Redesign notes on a three-helix minibinder for an oxidase-family domain

Target, a pyridoxamine 5'-phosphate oxidase N-terminal domain-containing protein from Alphaproteobacteria: MLPDDISFVTDEAGLRALHLAPMSRASDKVLSRLDQHCRDILALSPFCVISTQGPDGADVSPRGDPPGFVAVLDDTHLLLPDRVGNNRLDNFANLLANPAIGMLFLVPGMGETLRINGTAQITDDARLLEPLTMQRRAPKIGLLIEVKEAFLHCSKALVRSDLWNPDKRIDRSILASYTQMLTDHVAGITLEESERQARIMAERGLY
Starting binder, a 77-residue minibinder and the first reference: DLEEKLEELEKLLEELADSKDPHEAEIAFYKIVREFQNDLVDYSSKNDDGSGLELLFKMMKISNKFWERYYEKKEKQ

Co-folded model of the target and the binder:
Amino acid sequence: MLPDDISFVTDEAGLRALHLAPMSRASDKVLSRLDQHCRDILALSPFCVISTQGPDGADVSPRGDPPGFVAVLDDTHLLLPDRVGNNRLDNFANLLANPAIGMLFLVPGMGETLRINGTAQITDDARLLEPLTMQRRAPKIGLLIEVKEAFLHCSKALVRSDLWNPDKRIDRSILASYTQMLTDHVAGITLEESERQARIMAERGLY
Amino acid sequence: DLEEKLEELEKLLEELADSKDPHEAEIAFYKIVREFQNDLVDYSSKNDDGSGLELLFKMMKISNKFWERYYEKKEKQ
Repeated sequence: MLPDDISFVTDEAGLRALHLAPMSRASDKVLSRLDQHCRDILALSPFCVISTQGPDGADVSPRGDPPGFVAVLDDTHLLLPDRVGNNRLDNFANLLANPAIGMLFLVPGMGETLRINGTAQITDDARLLEPLTMQRRAPKIGLLIEVKEAFLHCSKALVRSDLWNPDKRIDRSILASYTQMLTDHVAGITLEESERQARIMAERGLY
Repeated sequence: DLEEKLEELEKLLEELADSKDPHEAEIAFYKIVREFQNDLVDYSSKNDDGSGLELLFKMMKISNKFWERYYEKKEKQ
């Protein structure tokens, strides 16, 4: 139960009063095109999060592959392959209605993150996708991204969380298995059926 | 030049398949790829006929084979 009379900040003047509005010097660090530092980070990154928004709201999902999996086609275009395991199409439905996309790239061991904002178009063009083949499987679709903004985000969040410290790894068994969670979330599915479906997906592999 | 760097990556794939330590191969891989990407930016600024994109795709095909082989070797250790 939320408390009564929650205070909210409702305009930019309120943000400025709290020193939360962007300063001109911070905005000067936003690039409209990828530079060599962006390309170096993208080449080392095995993981990003994408965000989209449509009529039904925002969606956020992970994307991961060996480092450099997001192809840098030129200084304003990226190509992100779609892989098996991304069977939720909520991001793609959002992009059909609203092409805006946000991306956050992580590099293990690096506290800073690379943020890229722009627009995305869904492509099935084999000329673009065939070169991204892994284990003899080409992606059936991908995102062609036009870069509008690229900038670094400071390392404080990753440093505070100690995200790259291997000693922070939990014993996964502390949490319920994914298949157990699925039986609790999906009406009518049994644990046996959920586990059978998981074995089928595991036999396919990562591509 | 860019073709020379593609040949270096192919040689690295062969070395990884033979006996090269995966960690050493990964370091060499990143160095070659970084140099390739720098040269490709310059090449593409001077050539807008699609040849830069073809070179990029050649590099990415080699890169994908490198990672496939890299993880195969790591699983056997």

The structures and the effects alike were computed, not measured: each effect rests on an interface score from a structure prediction model. The modelled site on the target combined a helical stretch (Gln36 to Leu44), strand residues Ala71, Val72, Leu73 and Leu79, and loops around Pro66 to Val70 and Pro131 to Arg136. The binder met it with two helices. On helix 2, Tyr30 touched target Leu44 and Pro67, Arg34 paired with target Asp40, Asn38 hydrogen-bonded to target Gln36, and Val41 lay against target Arg39. On helix 3, Leu53, Leu56, Phe57 and Met60 covered nonpolar target residues. Further along that helix, Lys61 formed a salt bridge with target Glu130, Asn64 and Glu68 hydrogen-bonded to the target's backbone, and Trp67 and Tyr71 sat against its prolines.

The first mutant carried Arg34Gln + Lys61Leu. It was predicted to bind more weakly than the reference, which stayed in place. Binder Arg34 had formed a salt bridge with target Asp40, and binder Lys61 had formed one with target Glu130 while resting on Pro131. Neither new side chain was placed with confidence. Both are uncharged, so neither salt bridge could persist, but the two edits cannot be separated.

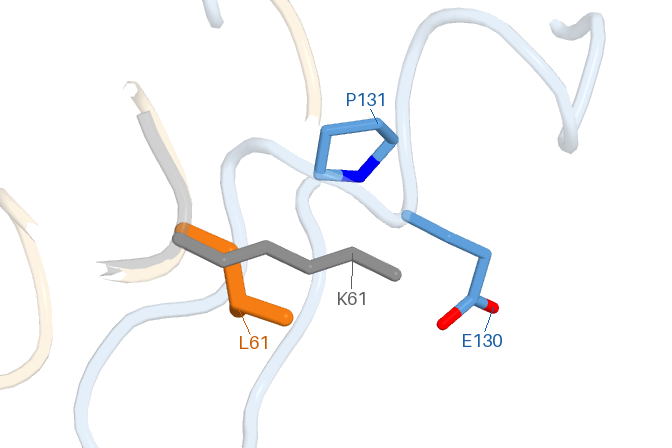
Close-up of Lys61Leu near target Glu130 and Pro131, with the old side chain gray, the new one orange and the target's residues blue. These views use one predicted model apiece and draw its polar contacts as dashes; a bond that most other predictions lack is treated as absent in the text.

The next mutant combined Val41Ser + Phe57Leu. The calculation favored it by a wide margin, and it became the reference. On helix 2, Val41 had lain against target Arg39, and Ser41 kept only a trace of that contact. On helix 3, Phe57 had touched target Leu73, Leu128 and Pro131, whereas Leu57 kept Pro131 alone. Asn64 gained a hydrogen bond to the backbone of target Leu132. The edited positions lost contacts overall, so the contacts do not explain the size of the gain.

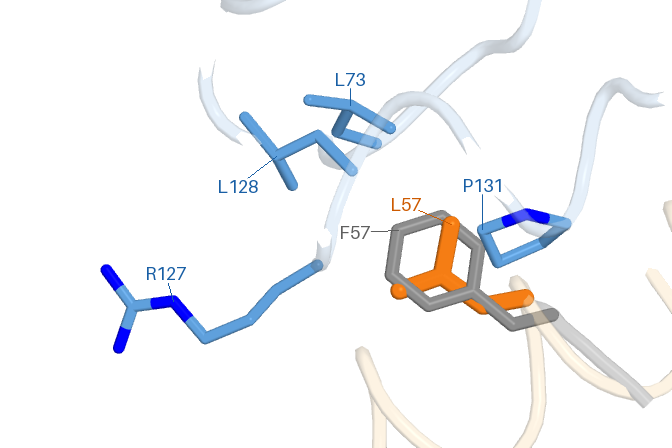
Close-up of Phe57Leu beside target Leu73, Arg127, Leu128 and Pro131.

Arg34Leu + Leu57Ile + Glu68His came next. This mutant was predicted to be strongly destabilizing to the complex, and the reference was kept. Arg34 had paired with target Asp40, Leu57 had touched target Pro131, and Glu68 had hydrogen-bonded to the backbone of target Gln135 while lying against Met134. All three replacements lacked a reliable placement. Leucine cannot replace the charge of Arg34, a possible part of the loss, but three edits made together leave the blame undivided.

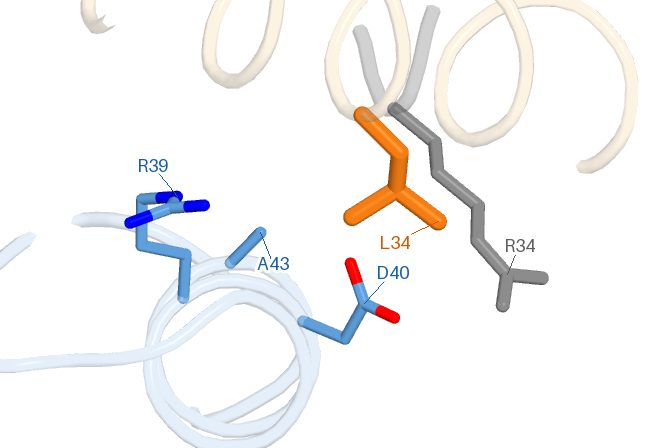
Close-up of Arg34Leu near target Arg39, Asp40 and Ala43.

Another mutant joined Gln37Arg + Met60Gln + Lys61Arg. It was predicted to be beneficial, and it replaced the reference. Residue 37 had only slight contact with the target before and after, shifting from Arg39 and Ala43 to Arg39 and Val72. Gln60 kept Met60's contacts with target Ala71 and Leu132 and added a hydrogen bond to the backbone of Gly68. Arg61 kept Pro131 and gained Thr133, including a hydrogen bond to its backbone. Asn38 lost its contacts with target Gln36. The new polar contacts on helix 3 probably helped, since glutamine and arginine can both hydrogen-bond through their side chains.

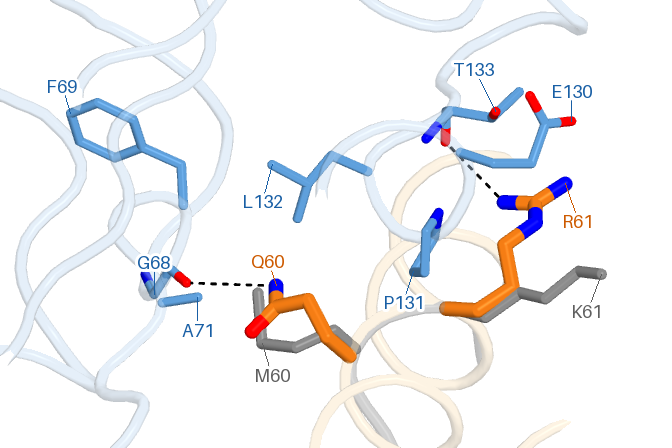
Close-up of Met60Gln and Lys61Arg with target Gly68, Phe69, Ala71, Glu130, Pro131, Leu132 and Thr133.

In the mutant Arg61Gln + Asn64Ser, both edits fell on helix 3. It was predicted to be severely damaging, so the reference did not change. Arg61 had held the backbone of target Thr133, and Gln61 reached only Pro131. Asn64 had hydrogen-bonded to the backbone of Leu132 and Thr133 and touched Met134, while Ser64 made only faint contacts there. Both new side chains are shorter, which may explain the lost reach. A regained hydrogen bond from Asn38 to target Gln36 did not compensate.

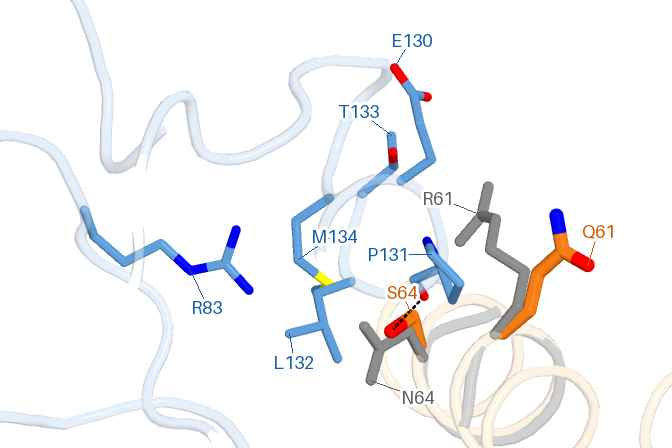
Close-up of Arg61Gln and Asn64Ser near target Arg83, Glu130, Pro131, Leu132, Thr133 and Met134.

The mutant Leu55Phe + Glu68Asp was predicted to be neutral, and the reference remained. Residue 55 had no steady contact with the target in either form. Asp68 kept Glu68's contact with target Met134 and its hydrogen bond to the backbone of Gln135, and also lay against Gln135. Aspartate preserves the negative charge, which fits the unchanged result.

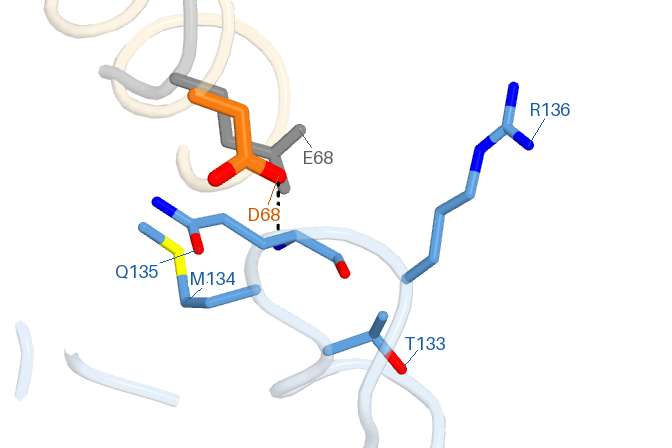
Close-up of Glu68Asp beside target Thr133, Met134, Gln135 and Arg136.

Tyr30Met + Leu56Tyr changed one residue on each helix. The mutant was predicted to bind far more weakly, and the reference stood. Tyr30 had touched target Leu44, and Leu56 had touched target Leu73. Neither Met30 nor Tyr56 settled into a dependable position. Tyrosine is bulkier than leucine and may have crowded the site at 56, though the loss of Tyr30 could equally be responsible.

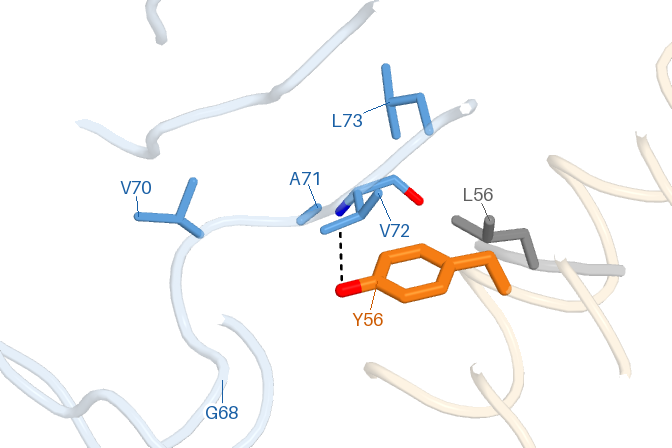
Close-up of Leu56Tyr near target Gly68, Val70, Ala71, Val72 and Leu73.

The mutant Leu56Lys + Leu57Asn altered two neighbors on helix 3. The calculation disfavored it heavily, and the reference was retained. Leu56 had covered target Leu73, and Leu57 had covered Leu128 and Pro131. The model was unsure where either new side chain went. A charged and a polar group probably suit these nonpolar surroundings poorly.

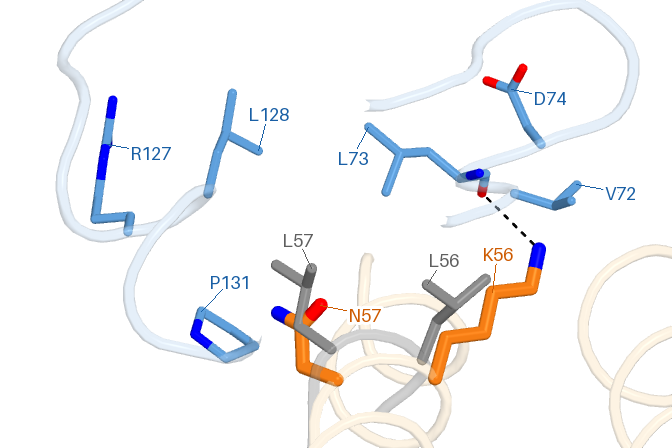
Close-up of Leu56Lys and Leu57Asn with target Val72, Leu73, Asp74, Arg127, Leu128 and Pro131.

Next came Ile32Val + Arg34Met + Asn38Glu, all on helix 2. This mutant was predicted to be deleterious, and the reference was unchanged. Residue 32 had no steady target contact before or after. Met34 kept contact with target Asp40 but lost Arg34's salt bridge to it and its contact with Gln36. Glu38 touched Gln36 more firmly than Asn38 had. Arg37 also gained contact with target Ala43, and Ser41 a hydrogen bond to Arg39. The contacts do not show which edit caused the loss.

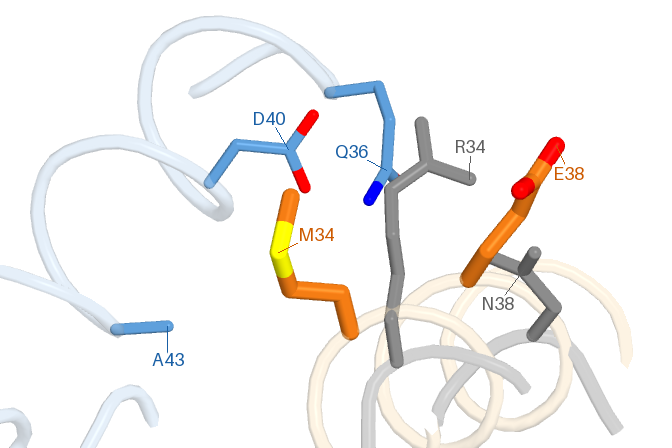
Close-up of Arg34Met and Asn38Glu near target Gln36, Asp40 and Ala43.

Leu57Ile + Tyr71Lys made up another helix 3 mutant. It was predicted to be highly damaging, and the reference held. Leu57 had touched target Leu128 and Pro131, and Tyr71 had rested on Pro66. Neither replacement had a trustworthy position. Lysine lacks tyrosine's aromatic ring, a plausible loss beside a proline, but the effect of Ile57 cannot be set apart from it.

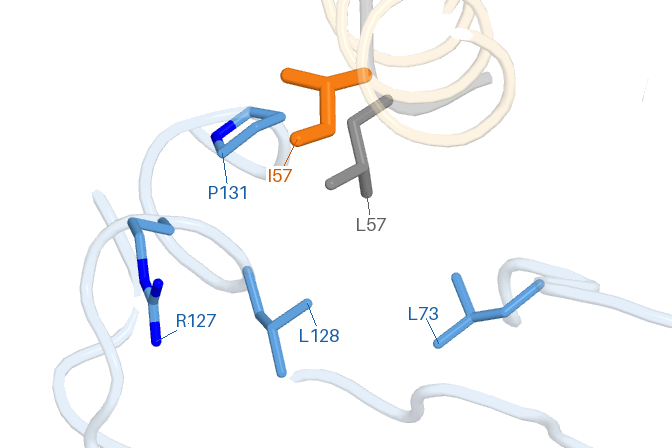
Close-up of Leu57Ile, laid onto the earlier design's pose, with target Leu73, Arg127, Leu128 and Pro131.

The mutant Arg34Met + Leu56Ala paired an edit on helix 2 with one on helix 3. It was predicted to bind more tightly, and it became the reference. Met34 gave up the salt bridge to target Asp40 but stayed in contact with that residue. Ala56, though smaller than leucine, still touched Leu73. Arg37 gained contacts with target Ala43 and Val72 and a hydrogen bond to the backbone of Gly68. Those new contacts may account for the gain, but neither edit can be credited alone.

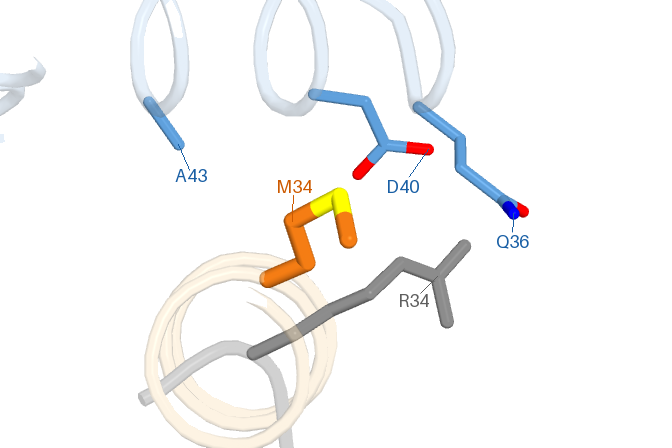
Close-up of Arg34Met beside target Gln36, Asp40 and Ala43.

Leu57Arg + Arg61His + Tyr71Trp followed. The mutant was predicted to destabilize the complex greatly, and the reference stayed. Leu57 had touched target Leu73, Leu128 and Pro131, Arg61 had hydrogen-bonded to the backbone of Thr133, and Tyr71 had rested on Pro66. None of the new side chains was confidently placed. A positive charge at 57, facing mostly nonpolar residues, is one likely problem, but the three edits were not tested apart.

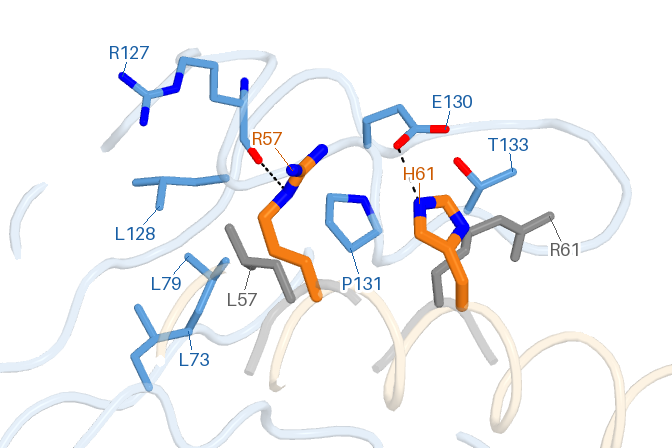
Close-up of Leu57Arg and Arg61His near target Leu73, Leu79, Arg127, Leu128, Glu130, Pro131 and Thr133.

In the mutant Arg37Val + Asn64Leu, two polar residues became nonpolar. It was predicted to bind more weakly, and the reference remained. Arg37 had touched target Ala43 and Val72 and hydrogen-bonded to the backbone of Gly68, while Val37 touched only Arg39. Leu64 kept contact with target Leu132 and Met134 but lost Asn64's hydrogen bonds to the backbone of Leu132 and Thr133. Valine and leucine side chains cannot form hydrogen bonds, which probably contributed. New contacts from Met34 to Leu44 and from Arg61 to the backbone of Pro131 did not make up the difference.

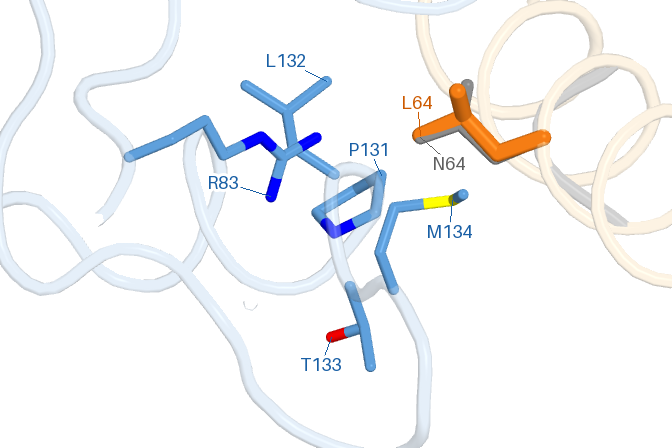
Close-up of Asn64Leu with target Arg83, Pro131, Leu132, Thr133 and Met134.

The mutant Arg37Met + Gln60Tyr + Arg61Lys was predicted to be tolerated, with no clear change, so the reference was kept. Met37 lost the hydrogen bond to Gly68 but still touched target Ala43 and Val72, and added Arg39. Tyr60 exchanged Gln60's hydrogen bond to the backbone of Gly68 for one to the backbone of Val72. Lys61 exchanged the hydrogen bond to Thr133 for a salt bridge with Glu130. Elsewhere, Ala56 lost Leu73, and Asn64 kept Leu132 but lost its hydrogen bond to Thr133. Gains and losses may have roughly balanced.

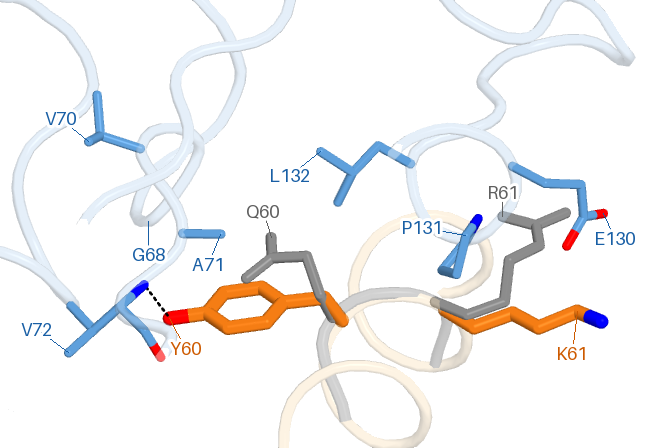
Close-up of Gln60Tyr and Arg61Lys near target Gly68, Val70, Ala71, Val72, Glu130, Pro131 and Leu132.

Asn38Glu + Ser44Asn returned to helix 2. This mutant was also predicted to be neutral, and the reference did not move. Glu38 kept Asn38's contact with target Gln36 but lost its hydrogen bond to Arg39. Asn44 only grazed target Leu73 and Asp74, where Ser44 had made no steady contact. Met34 gained contact with Leu44 and, through its own backbone, a hydrogen bond to Gln36. Arg37 lost its hydrogen bond to Gly68, and Ser41 its contact with Arg39. Again, gains and losses may have offset each other.

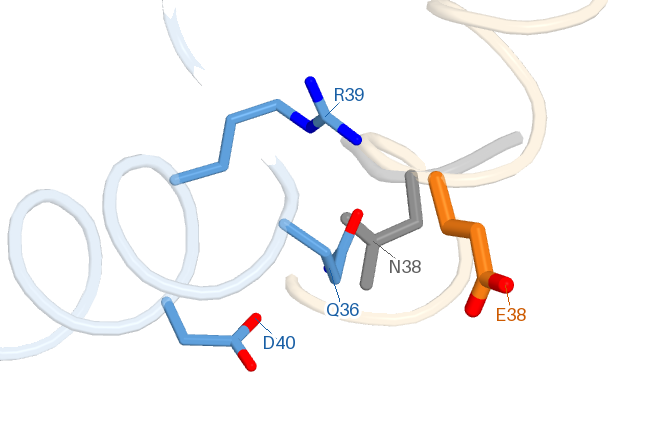
Close-up of Asn38Glu with target Gln36, Arg39 and Asp40.

The best design overall was therefore the Arg34Met + Leu56Ala mutant, which also carried the earlier accepted edits Gln37Arg, Val41Ser, Phe57Leu, Met60Gln and Lys61Arg. It was predicted to bind far more tightly than the starting binder.

Final binder: DLEEKLEELEKLLEELADSKDPHEAEIAFYKIVMEFRNDLSDYSSKNDDGSGLELALKMQRISNKFWERYYEKKEKQ

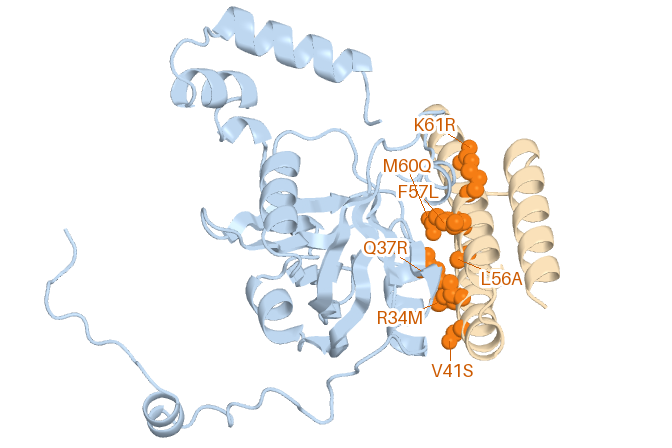
The whole final complex, with the target pale blue, the binder pale orange and the side chains that differ from the start shown as orange spheres.

Taken together, the predictions favor a binder whose helix 3 carries most of the interface. Position 57 faces target Leu73, Leu128 and Pro131 and seems to want leucine: mutants with isoleucine, asparagine or arginine there all fared far worse, though always alongside other edits. Position 56, against Leu73, accepted alanine, while mutants with tyrosine or lysine did badly. At 60, a side chain that both touches Ala71 and Leu132 and hydrogen-bonds to the target's backbone looks suitable, whether glutamine or tyrosine. Position 61 appears to favor arginine or lysine over leucine, glutamine or histidine. Asparagine at 64 is worth keeping for its hydrogen bonds to the loop at Leu132 and Thr133, and an acidic residue at 68 for the one to Gln135. Tyrosine at 71 is the safer choice beside Pro66, since the mutants with lysine or tryptophan both failed.

Helix 2 looks more forgiving. Methionine at 34 can serve without the salt bridge to Asp40, although its outcome varied with its companions. Position 37 did well as arginine and tolerated methionine, while the valine mutant was worse. Serine at 41 belongs to the best design, but its own share of the gain is unknown, as is the cost of replacing Tyr30. The main things to avoid are polar or charged groups at 56 and 57, and edits that remove the hydrogen bonds from 61 and 64 together.